Designing a nanobody against a Sulfurospirillum acyltransferase

The starting design is a 112-residue nanobody that sits against a mostly helical patch of a Sulfurospirillum acyltransferase. All structures and binding changes here come from computer modelling, not measurement.

Target sequence: MKIVRITKNDLPKLSTLFTEFIGTKSNLGKMSSSLDSIMANPNYSVLGAKIEDDLIGSAMGIICFDLVGECQSFMVIENVVVATHARSKGVGRALMSALEAEALKANCRYIMLVSSISRVDAHEFYKSLGYETDGFKGFKKYMV

Starting nanobody: EVQLVESGGGLVQAGGSLRLSCVASGIDVEYSLLAWYRQPPGNERDWVATIILDYTKYADSVKGRFTVSRDNAKNTLYLQMNSLEPEDTATYYCWDHQRKIWGQGTLVTVSS

In silico complex, binder last:
């Protein structure tokens, strides 16, 4: 299994993964344009997990600047998806480890993510990686 | 159950070398955020080195002398310590950051 940066050639398979996990069909043309913006920004890390050129998972990390204390950056993780047929093979752990390596390289103070309260399986996964489940509340407001 | 077992400590003369091992069970070292710490006699534990995947980071006091590595087949973390100084005398611990678990430690004594 290899962890790579997502390229435009990966977008059709990535769209399939987003539909499987998130349930939303992705617009491939808009995905391509969005990836151009992402690739122009060094604070974005969009990673894919591949076995024999098959894209079986993806995760995104965004390094955010901060003005608190020593002004250390922090990372936000979004869009962690693993193909159903590739679950229990350590794919999610490998993706998260690669993002954590990026965070450590950037001297990030912490990593944060938000998971839907109904996603109990994902919560146990993140807990197994040392993410705290208590002591914080997430607030999400849809703008549309 | 998760366990970390350090070994390879001992008495060594200044300028010498040692390689410490941390054998892990119940975890996969390949994808784990692992570290070495040391506790000098009568002092707090100090960070020495961190490894995750291919990325390593070192405390300034050990840069260029110590190398952290792992063997995924043996599920083992290593610390190669070269050019040892008396100030390196400490109990060395491996640390699993994700599960917040320490090993039992291995003592390194560096004589003048």
């Amino acid at each position: 299994m290899k962890i790579v940066r997502i390229t435009k050639n990966d977008l059709p398979k990535l769209s399939t993964l987003f539909t499987e996990f998130i349930g939303t069909k992705s617009n491939l043309g808009k995905m391509s344009s969005s990836l151009d913006s992402i690739m122009a920004n060094p604070n974005y890390s969009v990673l894919g997990a591949k076995i024999e050129d098959d894209l079986i998972g993806s995760a995104m990390g965004i390094i955010c600047f901060d003005l608190v204390g020593e002004c250390q950056s922090f990372m936000v993780i979004e869009n962690v998806v693993v193909a159903t047929h590739a679950r229990s093979k350590g794919v999610g752990r490998a993706l998260m480890s690669a993002l954590e390596a990026e965070a450590l390289k950037a001297n990030c103070r912490y990593i944060m993510l938000v998971s839907s309260i109904s996603r109990v399986d994902a919560h146990e996964f993140y807990k197994s990686l040392g993410y705290e489940t208590d002591g914080f509340k997430g607030f999400k407001k849809y703008m549309v | 159950e998760v366990q970390l077992v350090e070994s390879g400590g001992g008495l060594v003369q200044a300028g010498g070398s040692l390689r410490l091992s941390c054998v892990a069970s119940g975890i996969d070292v390949e994808y784990s955020l692992l570290a070495w710490y040391r506790q000098p006699p009568g002092n707090e534990r100090d960070w020495v080195a961190t490894i995750i995947l291919d990325y390593t980071k070192y405390a300034d006091s050990v840069k260029g002398r110590f190398t952290v590595s792992r063997d995924n087949a043996k599920n083992t973390l290593y610390l190669q310590m070269n050019s040892l100084e008396p100030e390196d005398t400490a109990t060395y611990y491996c640390w699993d950051h994700q599960r917040k678990i320490w090993g039992q430690g291995t003592l390194v004594t560096v004589s003048s």

Numbering runs sequentially along each chain, without an antibody scheme. In CDR1, the binder's Y31 rests on target A94 and S97. In CDR2, I52 covers target S97, E100 and A101, L53 meets S97 and A98, T50 touches L104, Y55 lies against L104 and K105, and K57 hydrogen-bonds to N107. In CDR3, Q98 hydrogen-bonds to target E100 and touches L129, while R99 sits near the like-charged R93.

Each step makes substitutions in the binder and is compared with the reference, the best design up to that point.

1. Is Q98V a neutral change for binding? No, it is predicted to be very detrimental. Glutamine offers a hydrogen bond to target E100 and contact with L129, whereas the valine variant has no reliable placement. Valine is probably too short to serve this part of the site, and it cannot make that side-chain bond.

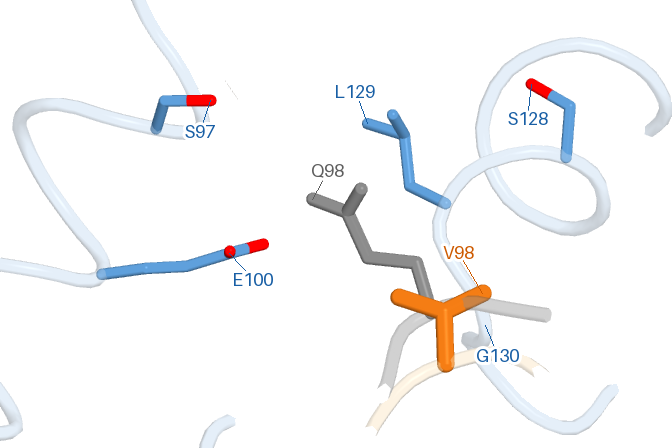
Q98V near target E100 and L129, with the old side chain gray, the new one orange and target residues blue. The close-ups each come from a single predicted structure, whose polar contacts are dashed; some don't hold up in repeat predictions, and the text doesn't count them.

2. Would Y31S, T50F and K57F together make a stronger or a weaker candidate? Much weaker, it seems, with no dependable binding position. Serine removes the ring lying on target A94 and S97, phenylalanine adds bulk beside L104, and F57 cannot hydrogen-bond to N107 as lysine does. Any of these could contribute.

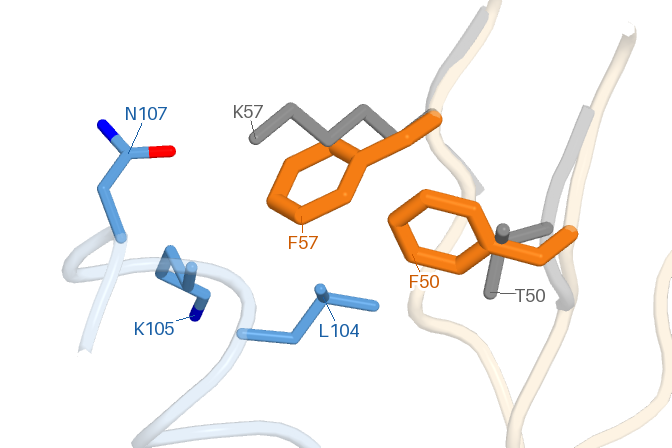
K57F and T50F, laid onto the reference pose, near target L104, K105 and N107.

3. After L53Y, how well does this binder bind? Probably better than before. Tyrosine keeps leucine's contacts with target S97 and A98 and reaches I3 on a strand. Binder I52 also gains target L104, although Y31 loses a backbone hydrogen bond to S97. The longer, flat side chain plausibly covers more nonpolar surface. L53Y enters the reference.

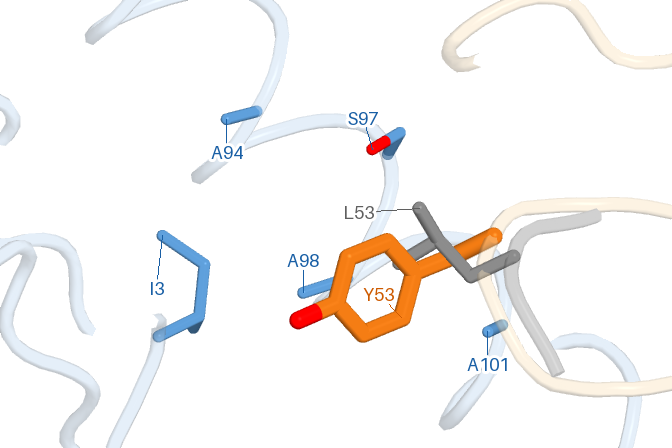
L53Y beside target I3, S97 and A98.

4. Suppose someone swapped in I52E, Q98Y and R99E: would that be an upgrade? No, a large predicted downgrade, and the complex is poorly defined. R99E might relieve repulsion from target R93, but I52E puts a negative charge against E100 and the nonpolar A101 and L104. Q98Y also alters the contact with L129, so blame cannot be assigned.

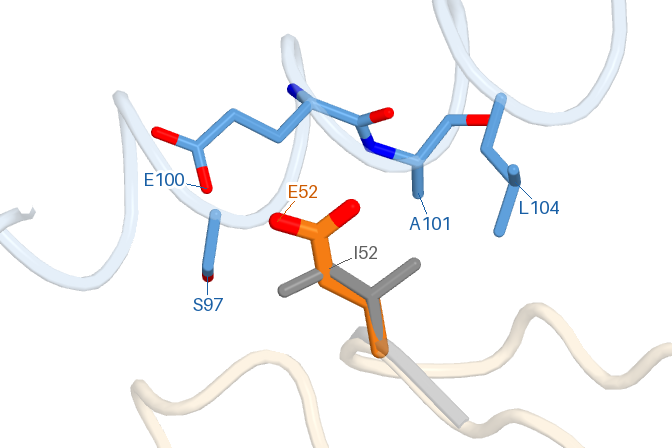
I52E, laid onto the reference pose, near target S97, E100, A101 and L104.

5. What verdict would you give Y31F, Y53I and R99N? Very unfavourable; predicted binding drops and no convincing pose emerges. Position 31 loses its hydroxyl, position 53 loses the ring that reaches target I3, and position 99 loses the arginine that hydrogen-bonds to the S128 backbone. Their separate effects are unknown.

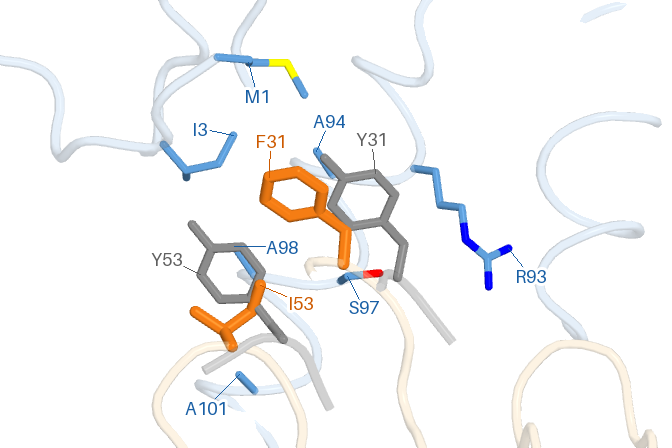
Y31F and Y53I with target I3, R93, A94, S97 and A98.

6. How does Q98W affect affinity? Predicted affinity decreases. In this reference, glutamine touches target L129 and hydrogen-bonds to its backbone. Tryptophan keeps the touch but bonds to E100 instead, also resting against it. Binder Y31 gains target M1, while T50 loses L104. The large ring may shift the binder at a cost to CDR2.

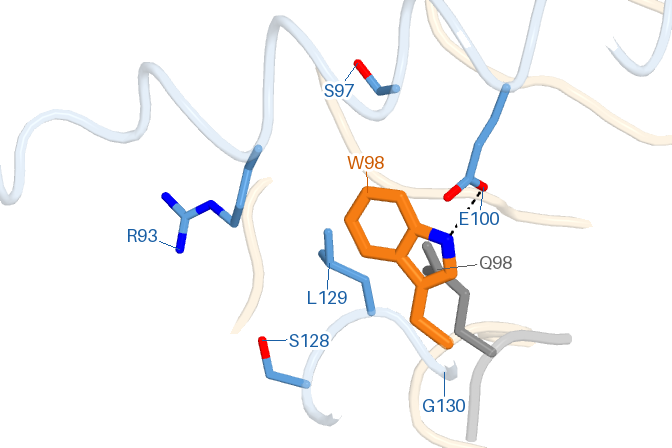
Q98W beside target E100, S128 and L129.

7. Is the combination Y53M, D54E and R99W neutral? No, it is predicted to be detrimental. Methionine trades target I3 for A101, E54 makes no lasting contact where aspartate grazes A101, and W99 only brushes S128. Binder T50 and I52 both leave target L104. This thinner packing may outweigh new hydrogen bonds from Y31 and Q98.

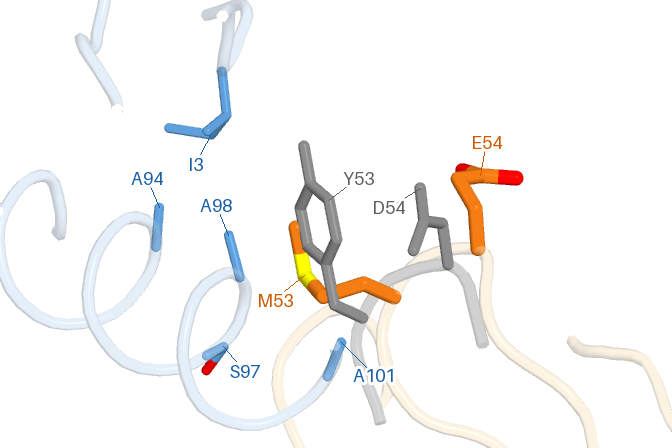
Y53M and D54E near target I3, S97, A98 and A101.

8. Would the I52L variant be a stronger or a weaker candidate? Weaker, the model suggests. Leucine keeps target E100 and L104 but loses S97 and A101, and binder T50 slips off L104. Gains elsewhere, including a salt bridge from binder D54 to target K105, do not compensate. Leucine branches farther from the backbone, which probably fits this helix face less well.

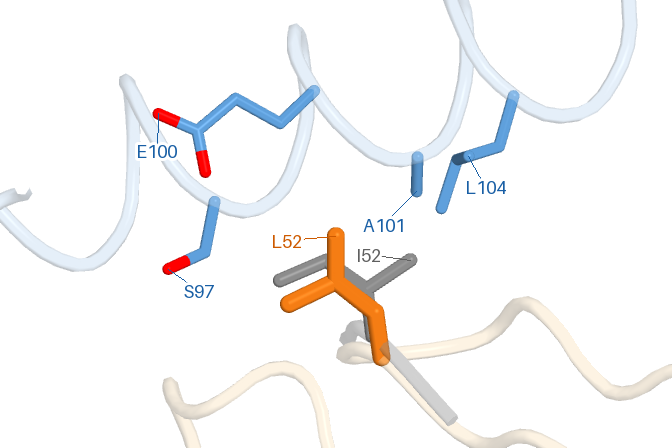
I52L against target S97, E100, A101 and L104.

9. After I52V, how well does this binder bind? Probably better than before. Valine retains isoleucine's contacts with target S97, E100, A101 and L104, and binder R99 no longer lies close to target R93. Branching next to the backbone, with less bulk, may allow a more comfortable fit. I52V joins L53Y in the reference.

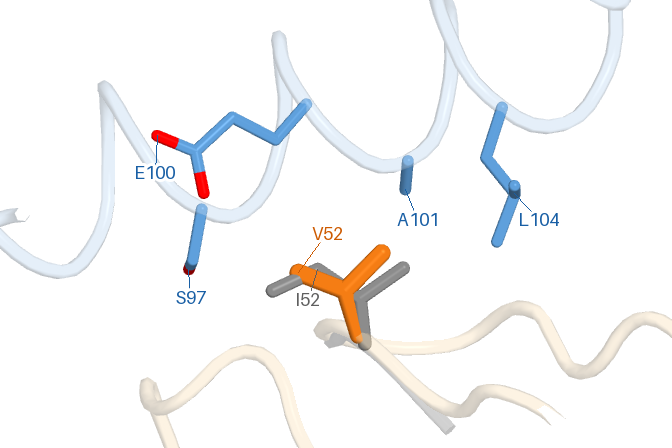
I52V against target S97, E100, A101 and L104.

10. Would swapping in V52L, Y53F and Y55S be an upgrade? No, a large predicted downgrade, with the binder's placement uncertain. Leucine at 52 is already unfavourable in step 8. Here Y53 also loses its hydroxyl, and serine removes the ring covering target A101, L104 and K105, so several causes are possible.

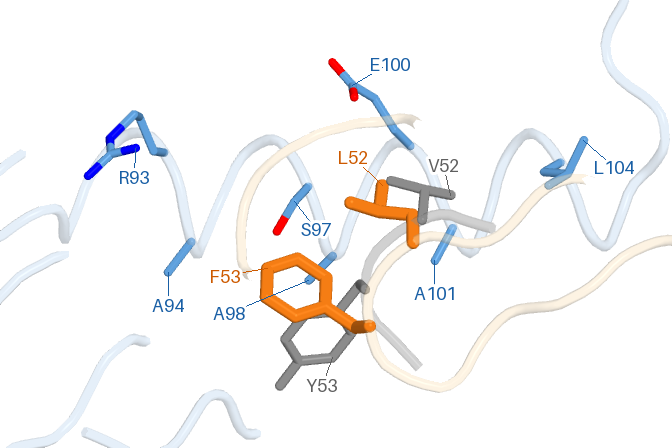
V52L and Y53F, laid onto the reference pose, near target S97, A98, A101 and L104.

11. What verdict would you give Q98R? Neutral; predicted binding is about flat. Glutamine here only touches target L129. Arginine adds a salt bridge to E100 and a hydrogen bond to S97, but both it and binder R99 lie near the positive R93, and V52 loses target L104. Gains and costs seem to cancel, and the reference keeps Q98.

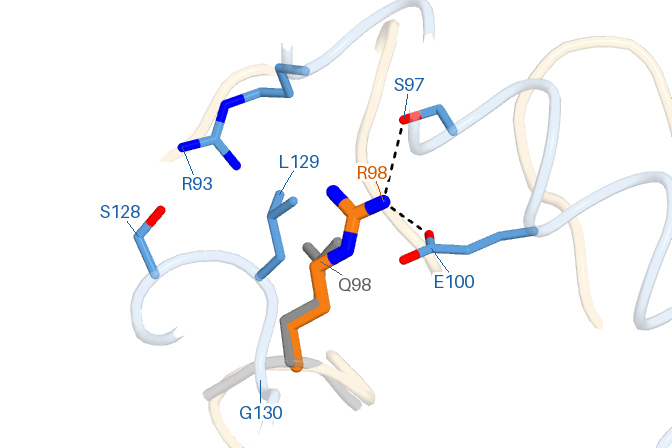
Q98R among target R93, S97, E100 and L129.

12. How does Q98W affect affinity now that V52 is in place? Predicted affinity decreases. Beyond glutamine's contact with target L129, tryptophan covers R93, S97 and E100 and hydrogen-bonds to E100, while its backbone bonds to that of G130. However, binder Y31 stops packing against target S97 and V52 leaves L104. The local gain appears to cost fit elsewhere.

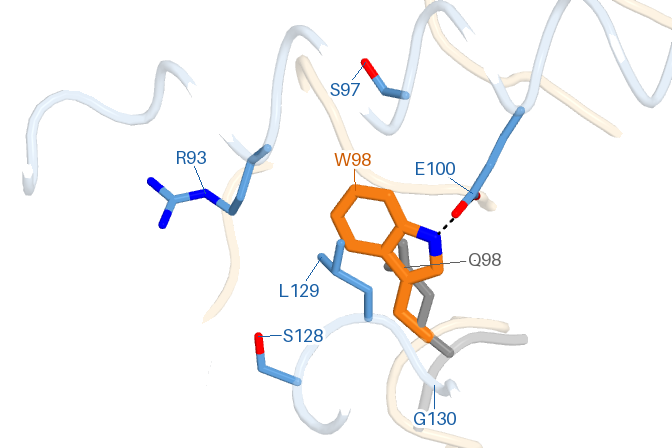
Q98W among target R93, S97, E100, L129 and G130.

13. Is the combination S32G, T56I and Q98W neutral? No, it is predicted to be beneficial. W98 again covers target R93, E100 and L129 and bonds to E100 and G130. This time binder Y31 and V52 keep their packing, and Y31 and Y53 gain backbone hydrogen bonds with target S97. Positions 32 and 56 make no steady target contact before or after, yet they alone distinguish this variant from step 12. One or both may help the loops accommodate tryptophan. All three enter the reference.

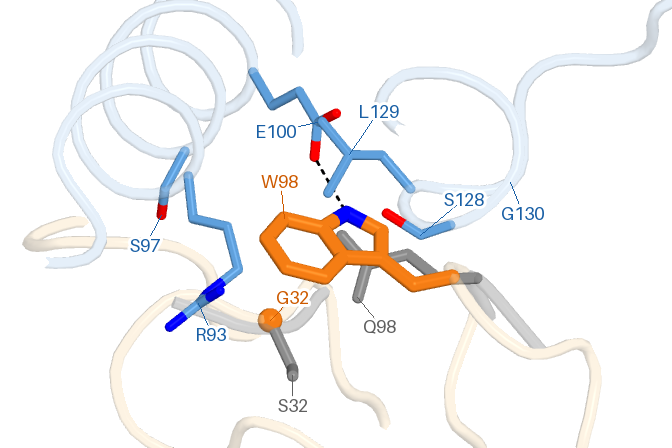
Q98W and S32G, shown with target R93, E100, L129 and G130.

14. Would the Y53T variant be a stronger or a weaker candidate? Much weaker, it seems. Threonine touches only target S97, giving up I3, A98 and the backbone hydrogen bond, and binder Y31 also loses its packing on S97. As step 3 suggests, this position seems to need reach.

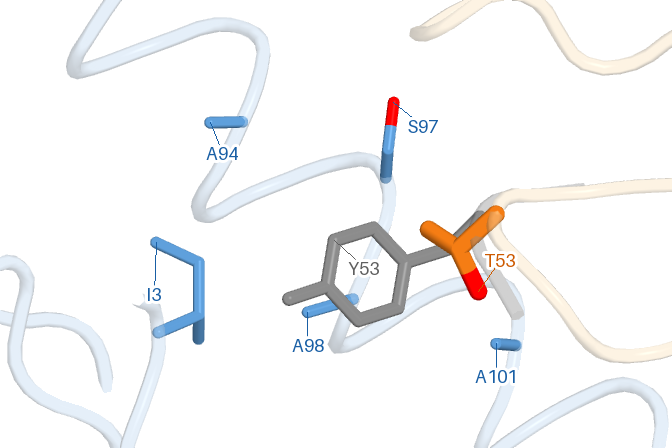
Y53T near target I3, S97 and A98.

15. After Y31A, Y53W and Y55R, how well does this binder bind? Probably far less well, and the model finds no trustworthy arrangement. Alanine strips the ring from target R93, A94 and S97, tryptophan may crowd A98, and arginine brings positive charge toward K105. These explanations cannot be separated.

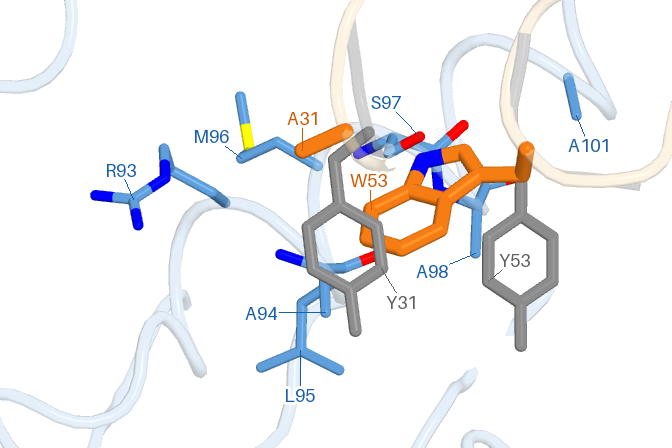
Y53W and Y31A, laid onto the reference pose, near target R93, A94, S97 and A98.

16. Suppose someone swapped in W98L: would that be an upgrade? No, a predicted downgrade. Leucine keeps target L129 but loses R93, E100 and the backbone bond to G130. Binder Y55 gains target A101, while Y53 loses its hydrogen bond to S97. Nonpolar character alone seems insufficient without tryptophan's breadth and its hydrogen-bonding ring nitrogen.

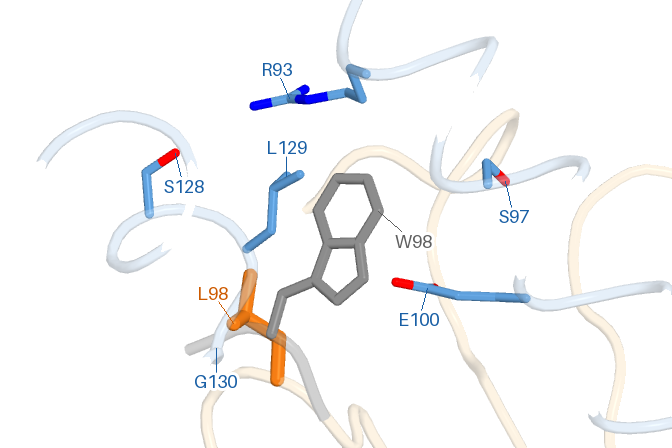
W98L near target R93, E100, L129 and G130.

17. What verdict would you give Y31N, V52N and W98K? Very unfavourable; predicted binding falls and the pose is unresolved. Asparagines replace the side chains covering target A94, A101 and L104. Lysine could pair with E100, but lacks tryptophan's broad surface and would lie near R93. Lost packing is a plausible shared cause.

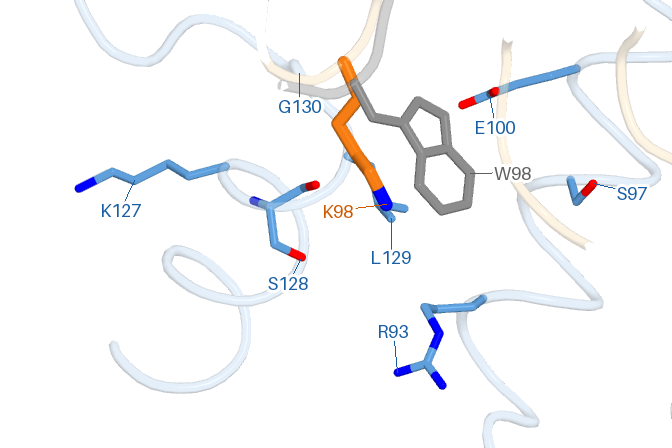
W98K, laid onto the reference pose, near target R93, E100 and L129.

The best design overall comes from step 13 and carries S32G, I52V, L53Y, T56I and Q98W. It is predicted to bind far better than the start, with a confidently modelled interface.

Final nanobody: EVQLVESGGGLVQAGGSLRLSCVASGIDVEYGLLAWYRQPPGNERDWVATIVYDYIKYADSVKGRFTVSRDNAKNTLYLQMNSLEPEDTATYYCWDHWRKIWGQGTLVTVSS

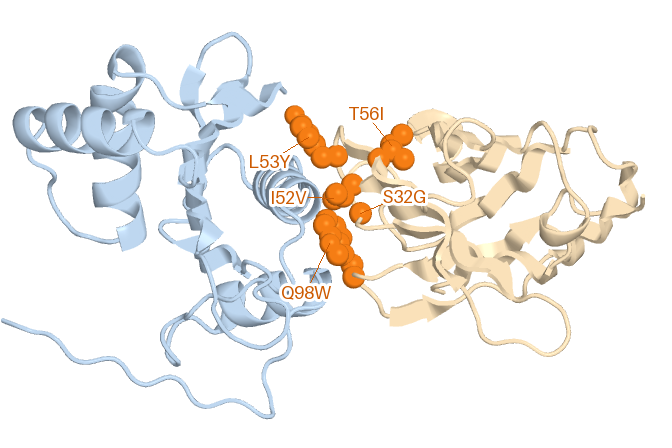
The final complex, with the target pale blue, the binder pale orange and side chains that differ from the start as orange spheres.

What does this target want from a binder? The predictions favour close packing along its helix from R93 to K105. Binder position 52 suits a small, nonpolar side chain branched near the backbone, with valine ahead of isoleucine and leucine behind both. Position 53 suits a tyrosine that reaches target I3. Position 98 suits tryptophan spanning target R93, E100 and L129, but only alongside G32 and I56 among the designs tested.

The modelled interface also uses binder Y31 on target R93, A94 and S97, and Y55 on L104 and K105, though neither tyrosine is changed alone. Binder T50 and K57 meet target L104, K57 bonds to N107, and D28 forms a salt bridge with R93. The predictions argue against short side chains at 53 or 98, against replacing several contacting residues at once, and against adding contacts in one loop at the expense of packing on target S97 and L104.